# Editing a nanobody against a bacterial response regulatory domain

The target is a bacterial response regulatory domain-containing protein.

Target sequence: MKSVDATGKILIADRNRHVRDFLRRELMTEGYQVEVARDGREILEMINSPNPPVLLILDLELPYLAELKVMELLQERLPSLPVVIHSFPPESEEHLPGAAAFLEKREDTHLLKEVVAELLGRDSQPRAEPAQE

Starting nanobody, numbered sequentially along the chain: QVQLVESGGGSVQAGGSLRLSCAASGVTGSIEIMGWFRQAPGKQREFVAAIYWDDGSTYYADSVKGRFTITRDNAKNTMYLQMDSLKPEDTAVYYCNALVIRGFFSSQDYWGQGTQVTVSS

Here is the predicted structure of the unmutated complex.
Amino acid sequence: MKSVDATGKILIADRNRHVRDFLRRELMTEGYQVEVARDGREILEMINSPNPPVLLILDLELPYLAELKVMELLQERLPSLPVVIHSFPPESEEHLPGAAAFLEKREDTHLLKEVVAELLGRDSQPRAEPAQE
Amino acid sequence: QVQLVESGGGSVQAGGSLRLSCAASGVTGSIEIMGWFRQAPGKQREFVAAIYWDDGSTYYADSVKGRFTITRDNAKNTMYLQMDSLKPEDTAVYYCNALVIRGFFSSQDYWGQGTQVTVSS
Repeated sequence: MKSVDATGKILIADRNRHVRDFLRRELMTEGYQVEVARDGREILEMINSPNPPVLLILDLELPYLAELKVMELLQERLPSLPVVIHSFPPESEEHLPGAAAFLEKREDTHLLKEVVAELLGRDSQPRAEPAQE
Repeated sequence: QVQLVESGGGSVQAGGSLRLSCAASGVTGSIEIMGWFRQAPGKQREFVAAIYWDDGSTYYADSVKGRFTITRDNAKNTMYLQMDSLKPEDTAVYYCNALVIRGFFSSQDYWGQGTQVTVSS
């Protein structure tokens, strides 16, 4: 059991309420704490909160993302925050250097769940698997 | 076809008021958020105010907070912007914007043609 999974919060920022509701349910079923953001302002509120997220799943077409300079403020405030781009279509990879992953929106969340588990396990878990020999 | 039609623009002296309307027609999905943007000559388009269609929550650019009020009438698919204490700096073409969601993979922004607001000193 990892302490990050018990206390860490995933932020899902997507323009589409059906996607937000779906991903929240899918990730909560995996045991994560999950919050949502509907636009760039709600991202900024969350990153300035006492308990900011440990992972951001971001739709590049989120309302007001550019207008509020959200990505610039994220890099200034939380430069180590892993950001998974979850977008449709994925044409903007070159404009977001340092993203932890770039995933196309799909109804099958298997790959997204694998990426989330990998990113959060690596951040929170010491490499404590000793050699059997 | 979704269409957004703005109305209510015009000329007013500083300190005056105007009320803008934006009527959405042809909506085949659900409106998620509607908003107002404005563009003054020689400047970039800027955000003014927005309202979420489902719960009615609102937010405003700092430059208009306390002077402008955004509201909606869900039955008419119409958004309003009450603009009070107008300043010459508010002079711009005001555009209506709507995000319409049709499904998990289907959403689209729509824009109106704009309505001119002129505030003279």

All structures and outcomes here are computed predictions, and experiments could give different answers.

1. With aspartate in place of the nanobody's Ser57 and serine in place of its Gly103, predicted binding is improved. Ser57, in CDR2, only grazes target Arg38, whereas the aspartate forms salt bridges with target Arg38 and Arg41, despite the like charge of target Glu42 nearby. Position 103, in CDR3, keeps its backbone hydrogen bond to target Asn16. The charge pairing is the likelier source of the gain, though the edits come together. This variant becomes the parent, the design on which further edits are made.

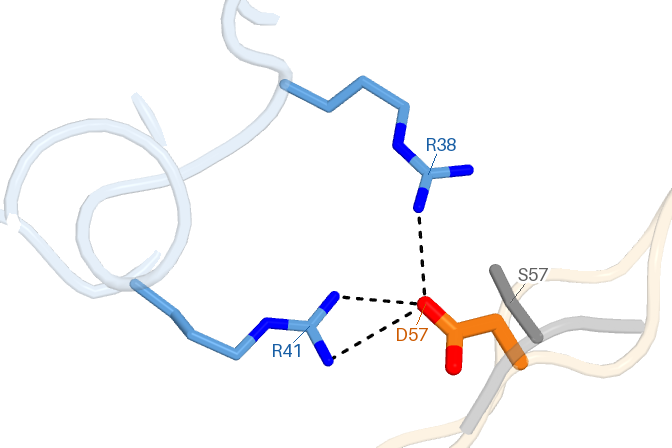
Aspartate in place of Ser57 beside target Arg38 and Arg41, with the old side chain gray, the new one orange and target residues blue. Each close-up shows one of several predicted models, with close polar atoms joined by dashes; the text goes by what most predictions agree on, which may be fewer bonds.

2. Leucine in place of Ile33, serine in place of Thr58 and tyrosine in place of Leu99 are together predicted to be harmful. Leu33, in CDR1, keeps target Tyr64 and adds target Pro63, while Ser58 gives up a marginal contact with target Arg41. In CDR3, Tyr99 lies against Pro63 instead of target Arg15, and the binder's Asp109 loses its salt bridge to that arginine. A looser hold on Arg15 may outweigh the new contacts.

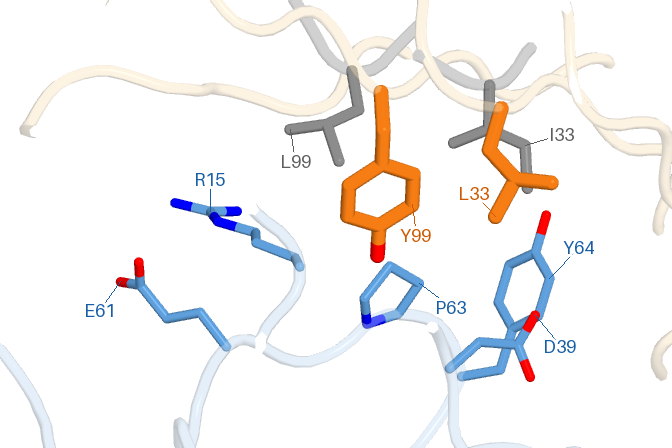
Tyrosine in place of Leu99 and leucine in place of Ile33, with target Arg15, Pro63 and Tyr64.

3. This variant has leucine in place of Phe104 and serine in place of Asp109, and predicted binding is greatly reduced. Leucine still meets the target helix at His18, Val19 and Phe22, but lacks the ring's contact with target Arg106. Neutral Ser109 cannot replace the salt bridge to target Arg15, and the backbone hydrogen bond from binder Ser107 to Arg15 goes too. Either CDR3 edit could be responsible.

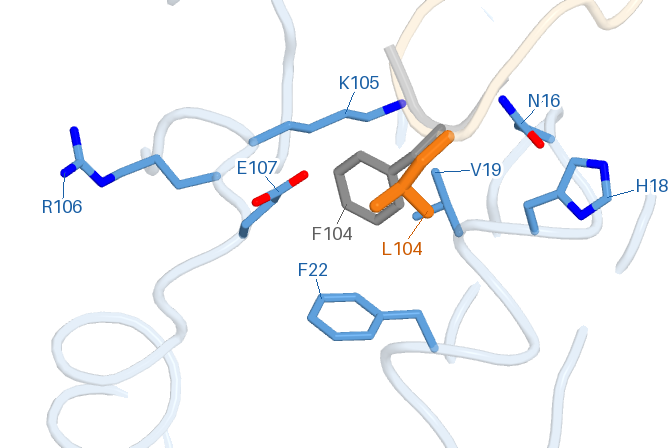
Leucine in place of Phe104, among target His18, Val19, Phe22 and Arg106.

4. Glutamine in place of Glu32, with tyrosine in place of Asp57, is predicted to be very harmful. In the parent, Glu32 of CDR1 pairs with target Arg17 and Arg20, and Asp57 with target Arg38 and Arg41. The variant cannot be placed reliably on the target, so its contacts are unknown, but removing negative charge opposite these arginines is a plausible cause.

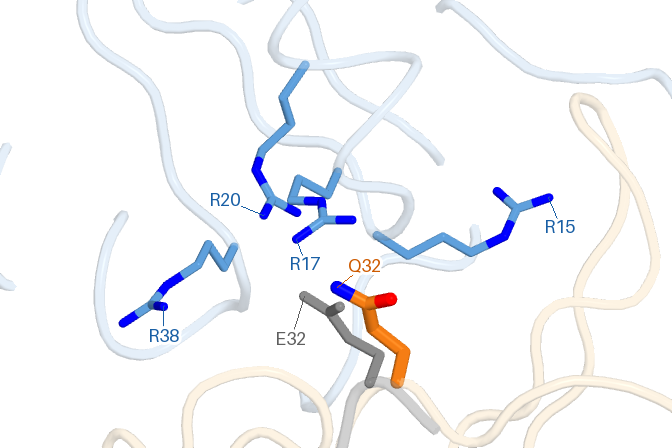
Glutamine in place of Glu32, shown with target Arg17 and Arg20.

5. With phenylalanine in place of Tyr52 and tryptophan in place of Phe104, predicted binding is sharply reduced. Phe52, in CDR2, rests against target Arg38 and Asp39 but has no hydroxyl to hydrogen-bond to the aspartate. Trp104 keeps the old ring's contacts and adds target Glu107, while binder Ser107 loses its backbone bond to target Arg15. The cost may lie in the missing hydroxyl, or in a bulkier ring disturbing CDR3.

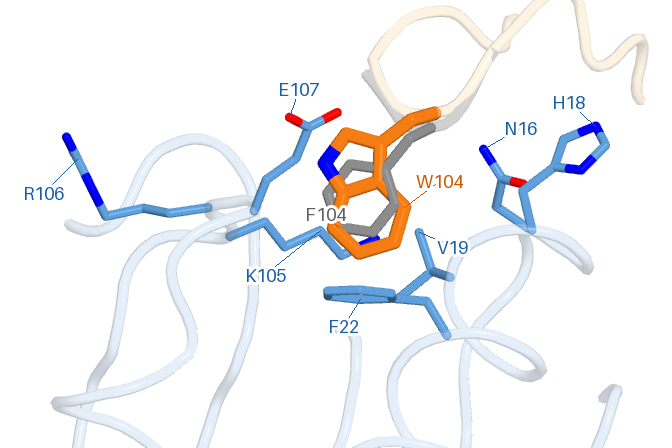
Tryptophan in place of Phe104, with target His18, Val19, Phe22, Arg106 and Glu107.

6. Phenylalanine in place of Tyr52 now comes with glycine in place of Ser107, and the pair is predicted to be very harmful. Position 52 again loses its hydrogen bond to target Asp39, although binder Tyr59 picks one up. Gly107 hardly reaches target Arg15, to which the serine hydrogen-bonds. Salt bridges from binder Asp109 to Arg15 and from binder Asp57 to target Arg41 also disappear. Suspicion falls again on the lost hydroxyl, but glycine may also make CDR3 too flexible.

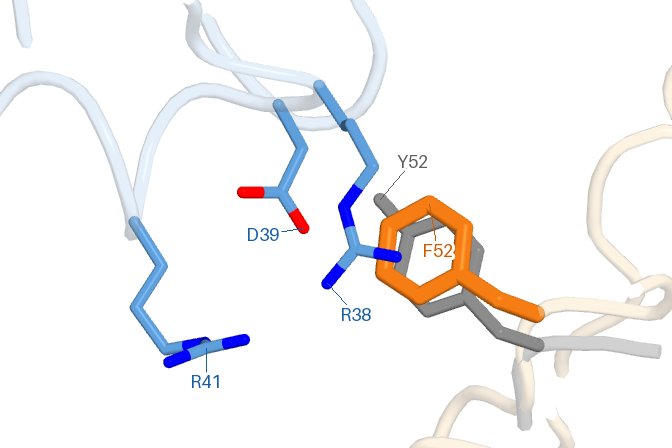
Phenylalanine in place of Tyr52, near target Arg38, Asp39 and Arg41.

7. Glycine in place of Ser103 and alanine in place of Ser107 leave predicted binding essentially unchanged. The backbone hydrogen bonds survive, from position 103 to target Asn16 and from position 107 to target Arg15. Alanine trades the serine's side-chain hydrogen bond for packing against Arg15 and Asn16. Neither serine hydroxyl seems essential, which also points toward Asp57 as the useful edit in the first variant. The parent is kept.

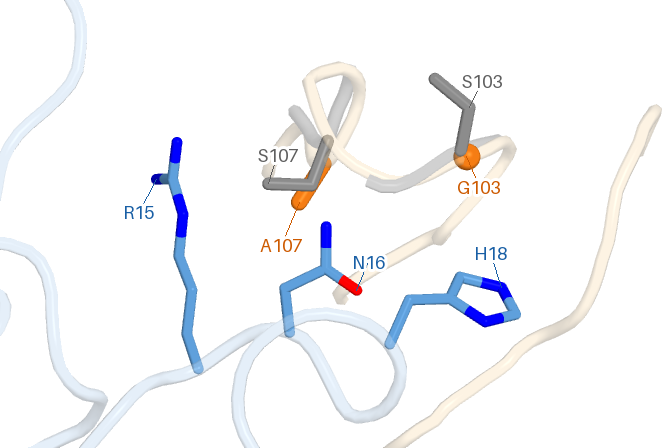
Alanine in place of Ser107 and glycine in place of Ser103, with target Arg15, Asn16 and His18.

8. Here glycine stands in place of Tyr59, and valine in place of both Ile101 and Phe104. Predicted binding is greatly reduced. In the parent, Tyr59 lies against target Arg41 and Leu68, Ile101 against target Asn16, and Phe104 against the target helix bearing Phe22. No dependable arrangement emerges for the variant. Every edit shrinks a side chain, so packing is probably lost in CDR2 and CDR3 at once.

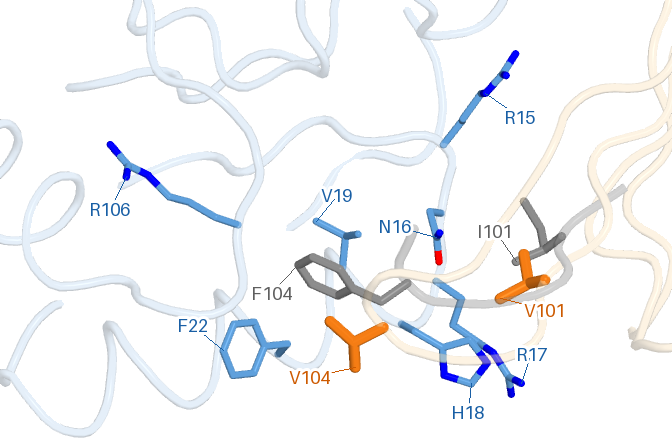
Valine in place of both Phe104 and Ile101, with target Asn16, His18, Val19 and Phe22.

9. Valine in place of Glu32, tryptophan in place of Asp55 and glutamate in place of Asp109 are predicted to be very harmful in combination. Each original residue is salt-bridged to the target: Glu32 to Arg17 and Arg20, Asp55 to Arg38, and Asp109 to Arg15. The new complex is too uncertain to interpret. Lost charge at positions 32 and 55 is the simplest explanation, though the longer acid at 109 may also fit poorly.

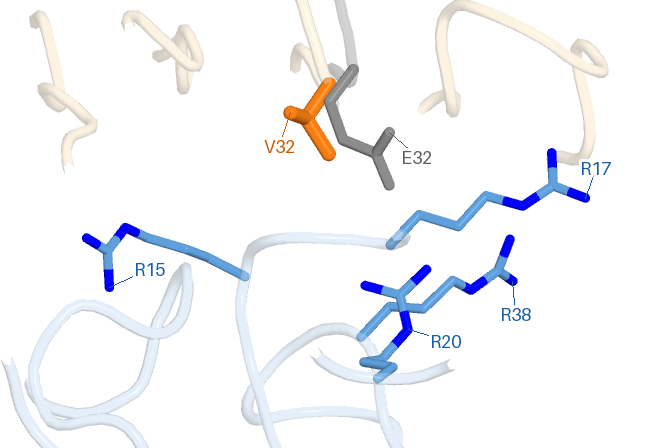
Valine in place of Glu32, shown with target Arg17 and Arg20.

10. With leucine in place of Asp55 and threonine in place of Ile101, predicted binding is again much reduced. Leu55 loses the salt bridge to target Arg38 and finds no stable partner. The smaller, more polar Thr101 only skims the target from Arg15 to His18, whereas isoleucine sits against Asn16. The disturbance appears to spread, since binder Asp57, Tyr59 and Ser107 lose interactions with target Arg41, Leu68 and Arg15, respectively.

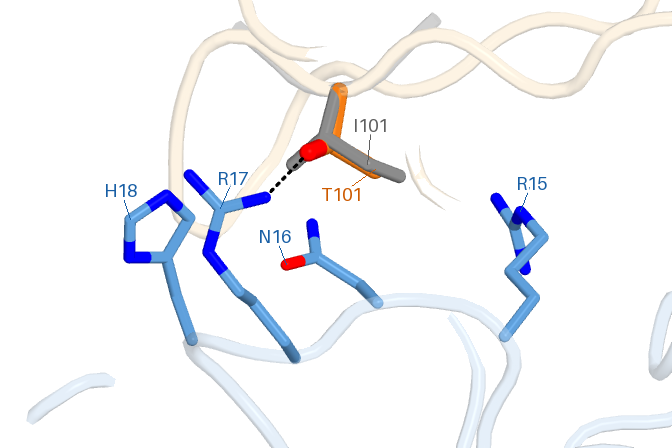
Threonine in place of Ile101, alongside target Arg15, Asn16, Arg17 and His18.

11. Aspartate in place of Leu99 and arginine in place of Ser103 are predicted to be strongly harmful. The parent's Leu99 leans on target Arg15, and its Ser103 bonds through the backbone to target Asn16. An acid near Arg15 might look attractive, but the variant has no trustworthy placement to show whether they pair. Partly burying that acid could be costly, as could bringing another arginine to an arginine-rich surface.

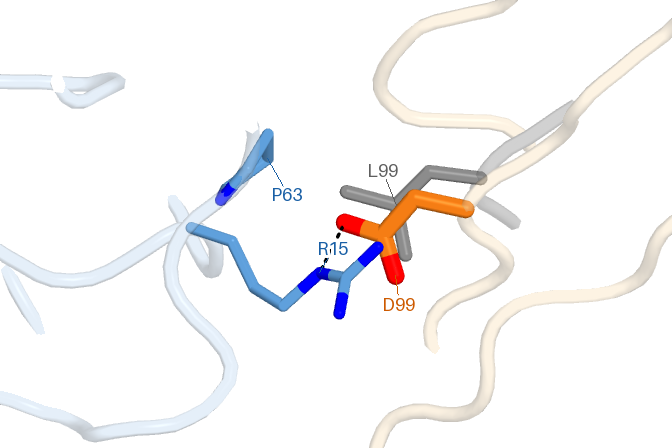
Aspartate in place of Leu99, with target Arg15 and Pro63.

12. This variant carries leucine in place of Ile33, asparagine in place of Ser106 and alanine in place of Ser107, and predicted binding is improved. Position 33 shifts from target Tyr64 to Pro63. Asn106, like the serine, only brushes target Asn16. Ala107 gives up the hydroxyl's bond to target Arg15, keeps the backbone one and settles against Asn16. These small changes do not clearly explain the gain, and Leu33 and Ala107 each appear in earlier variants that bring none. All three edits pass into the new parent.

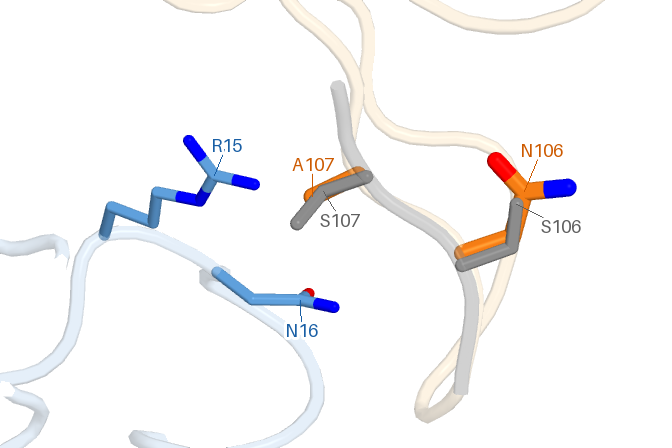
Alanine in place of Ser107 and asparagine in place of Ser106, beside target Arg15 and Asn16.

13. With glycine in place of Tyr52, phenylalanine in place of Ile101 and valine in place of Phe104, predicted binding is severely reduced. Glycine removes the side chain that engages target Arg38 and Asp39, and valine removes the ring spanning the target's helix and Arg106. Phe101 may also crowd target Asn16. This reasoning rests on the parent, because the variant's position on the target is unresolved.

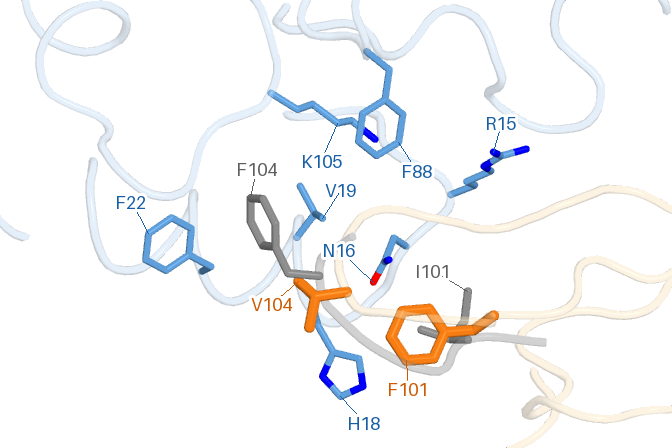
Valine in place of Phe104 and phenylalanine in place of Ile101, with target Asn16, His18, Val19 and Phe22.

14. The same positions now take isoleucine in place of Tyr52, valine in place of Ile101 and methionine in place of Phe104, a set predicted to be very harmful. Much of the packing on the target persists: Ile52 against Arg38, Val101 against Asn16, and Met104 against His18, Val19 and Phe22. Missing are the hydrogen bond from position 52 to target Asp39 and the reach from 104 to target Arg106. Hydrophobic character alone seems insufficient here.

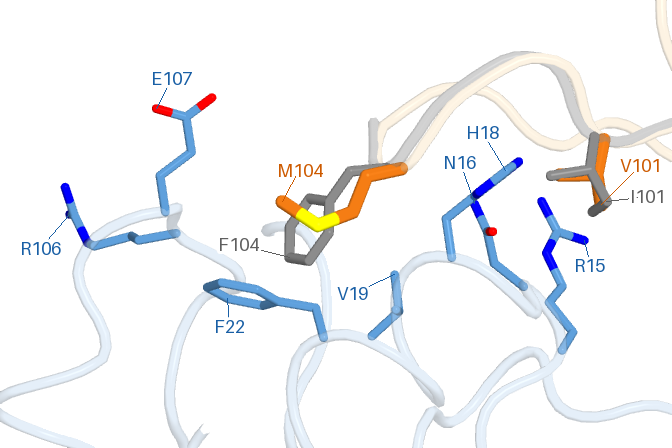
Methionine in place of Phe104 and valine in place of Ile101, with target Asn16, His18, Phe22 and Arg106.

15. Glycine in place of Ser30, threonine in place of Leu99 and arginine in place of Phe104 leave predicted binding greatly reduced. Gly30 loses a hydrogen bond to target Arg17, while Thr99 keeps target Arg15 and adds Pro63. Arg104 gains a salt bridge with target Glu107 but abandons the ring's packing, and binder Asp57 and Thr58 lose their bonds to target Arg41. The new charge pair apparently cannot make up for these losses.

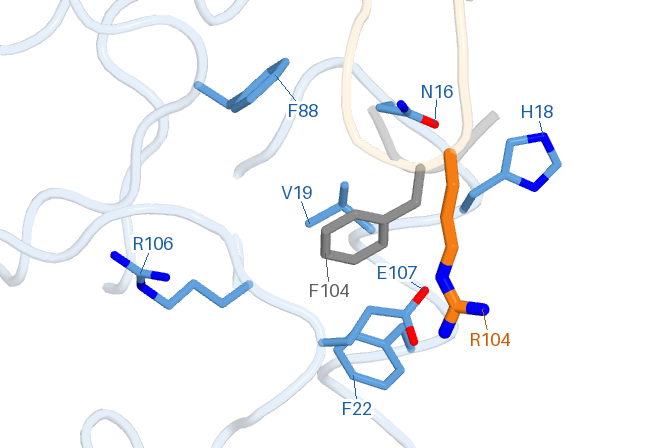
Arginine in place of Phe104, among target His18, Val19, Phe22, Arg106 and Glu107.

16. Leucine in place of Ile101 and histidine in place of Asn106 are predicted to be harmful. Leu101 keeps target Asn16 and adds target Arg17, and position 106 stays peripheral. Although binder Phe105 and Ala107 gain packing, hydrogen bonds from binder Ser30 to Arg17 and from binder Ser103 to Asn16 are lost, and binder Phe104 slips off target Val19. Leucine's different branching may shift the loop, but the histidine cannot be excluded.

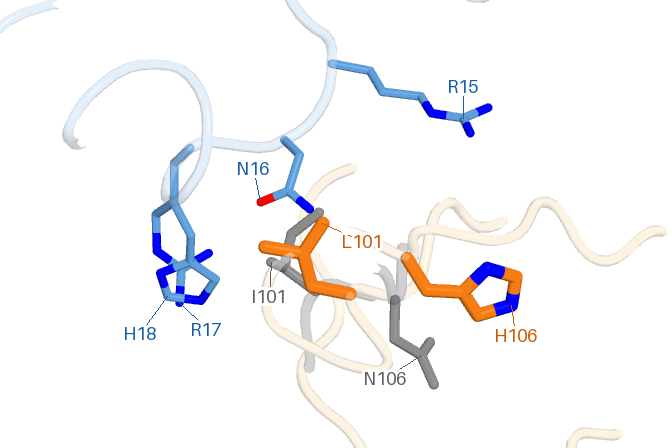
Leucine in place of Ile101 and histidine in place of Asn106, with target Arg15, Asn16, Arg17 and His18.

The best design overall is variant 12, which differs from the start by Leu33, Asp57, Ser103, Asn106 and Ala107. Its predicted binding is greatly improved over the starting nanobody, and its interface is modelled with moderate confidence.

Final sequence: QVQLVESGGGSVQAGGSLRLSCAASGVTGSIELMGWFRQAPGKQREFVAAIYWDDGDTYYADSVKGRFTITRDNAKNTMYLQMDSLKPEDTAVYYCNALVIRSFFNAQDYWGQGTQVTVSS

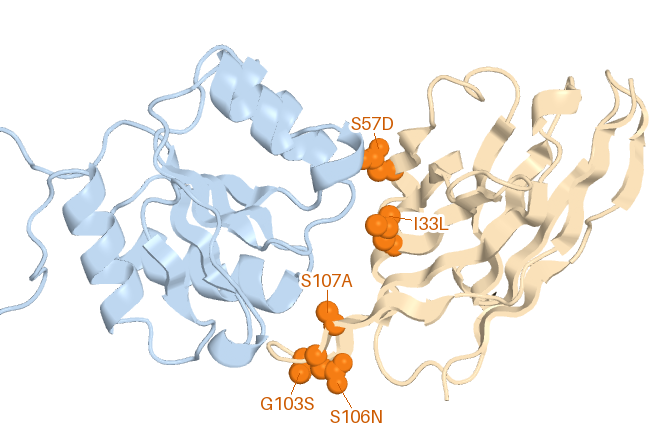
The whole final complex, with the target pale blue, the binder pale orange and side chains that differ from the start as orange spheres.

Against this target, the predictions favor acidic side chains facing the arginines: binder Glu32 opposite target Arg17 and Arg20, binder Asp55 and Asp57 opposite the Arg38 and Arg41 patch, and binder Asp109 opposite Arg15. They also favor tyrosine at binder position 52, offering a ring to target Arg38 and a hydroxyl to target Asp39, and phenylalanine at 104, lying across target His18, Val19, Phe22 and Arg106.

Around target Arg15 and Asn16, the preferred CDR3 keeps Leu99 and Ile101 for packing, with small residues where the backbone makes the hydrogen bonds: glycine or serine at 103, alanine or serine at 107. The predictions argue against neutralizing the acids, replacing Tyr52 or Phe104, introducing charge at 99 or 103, and putting glycine at 59 or 107. Since every variant combines edits, each of these single-position preferences remains an inference.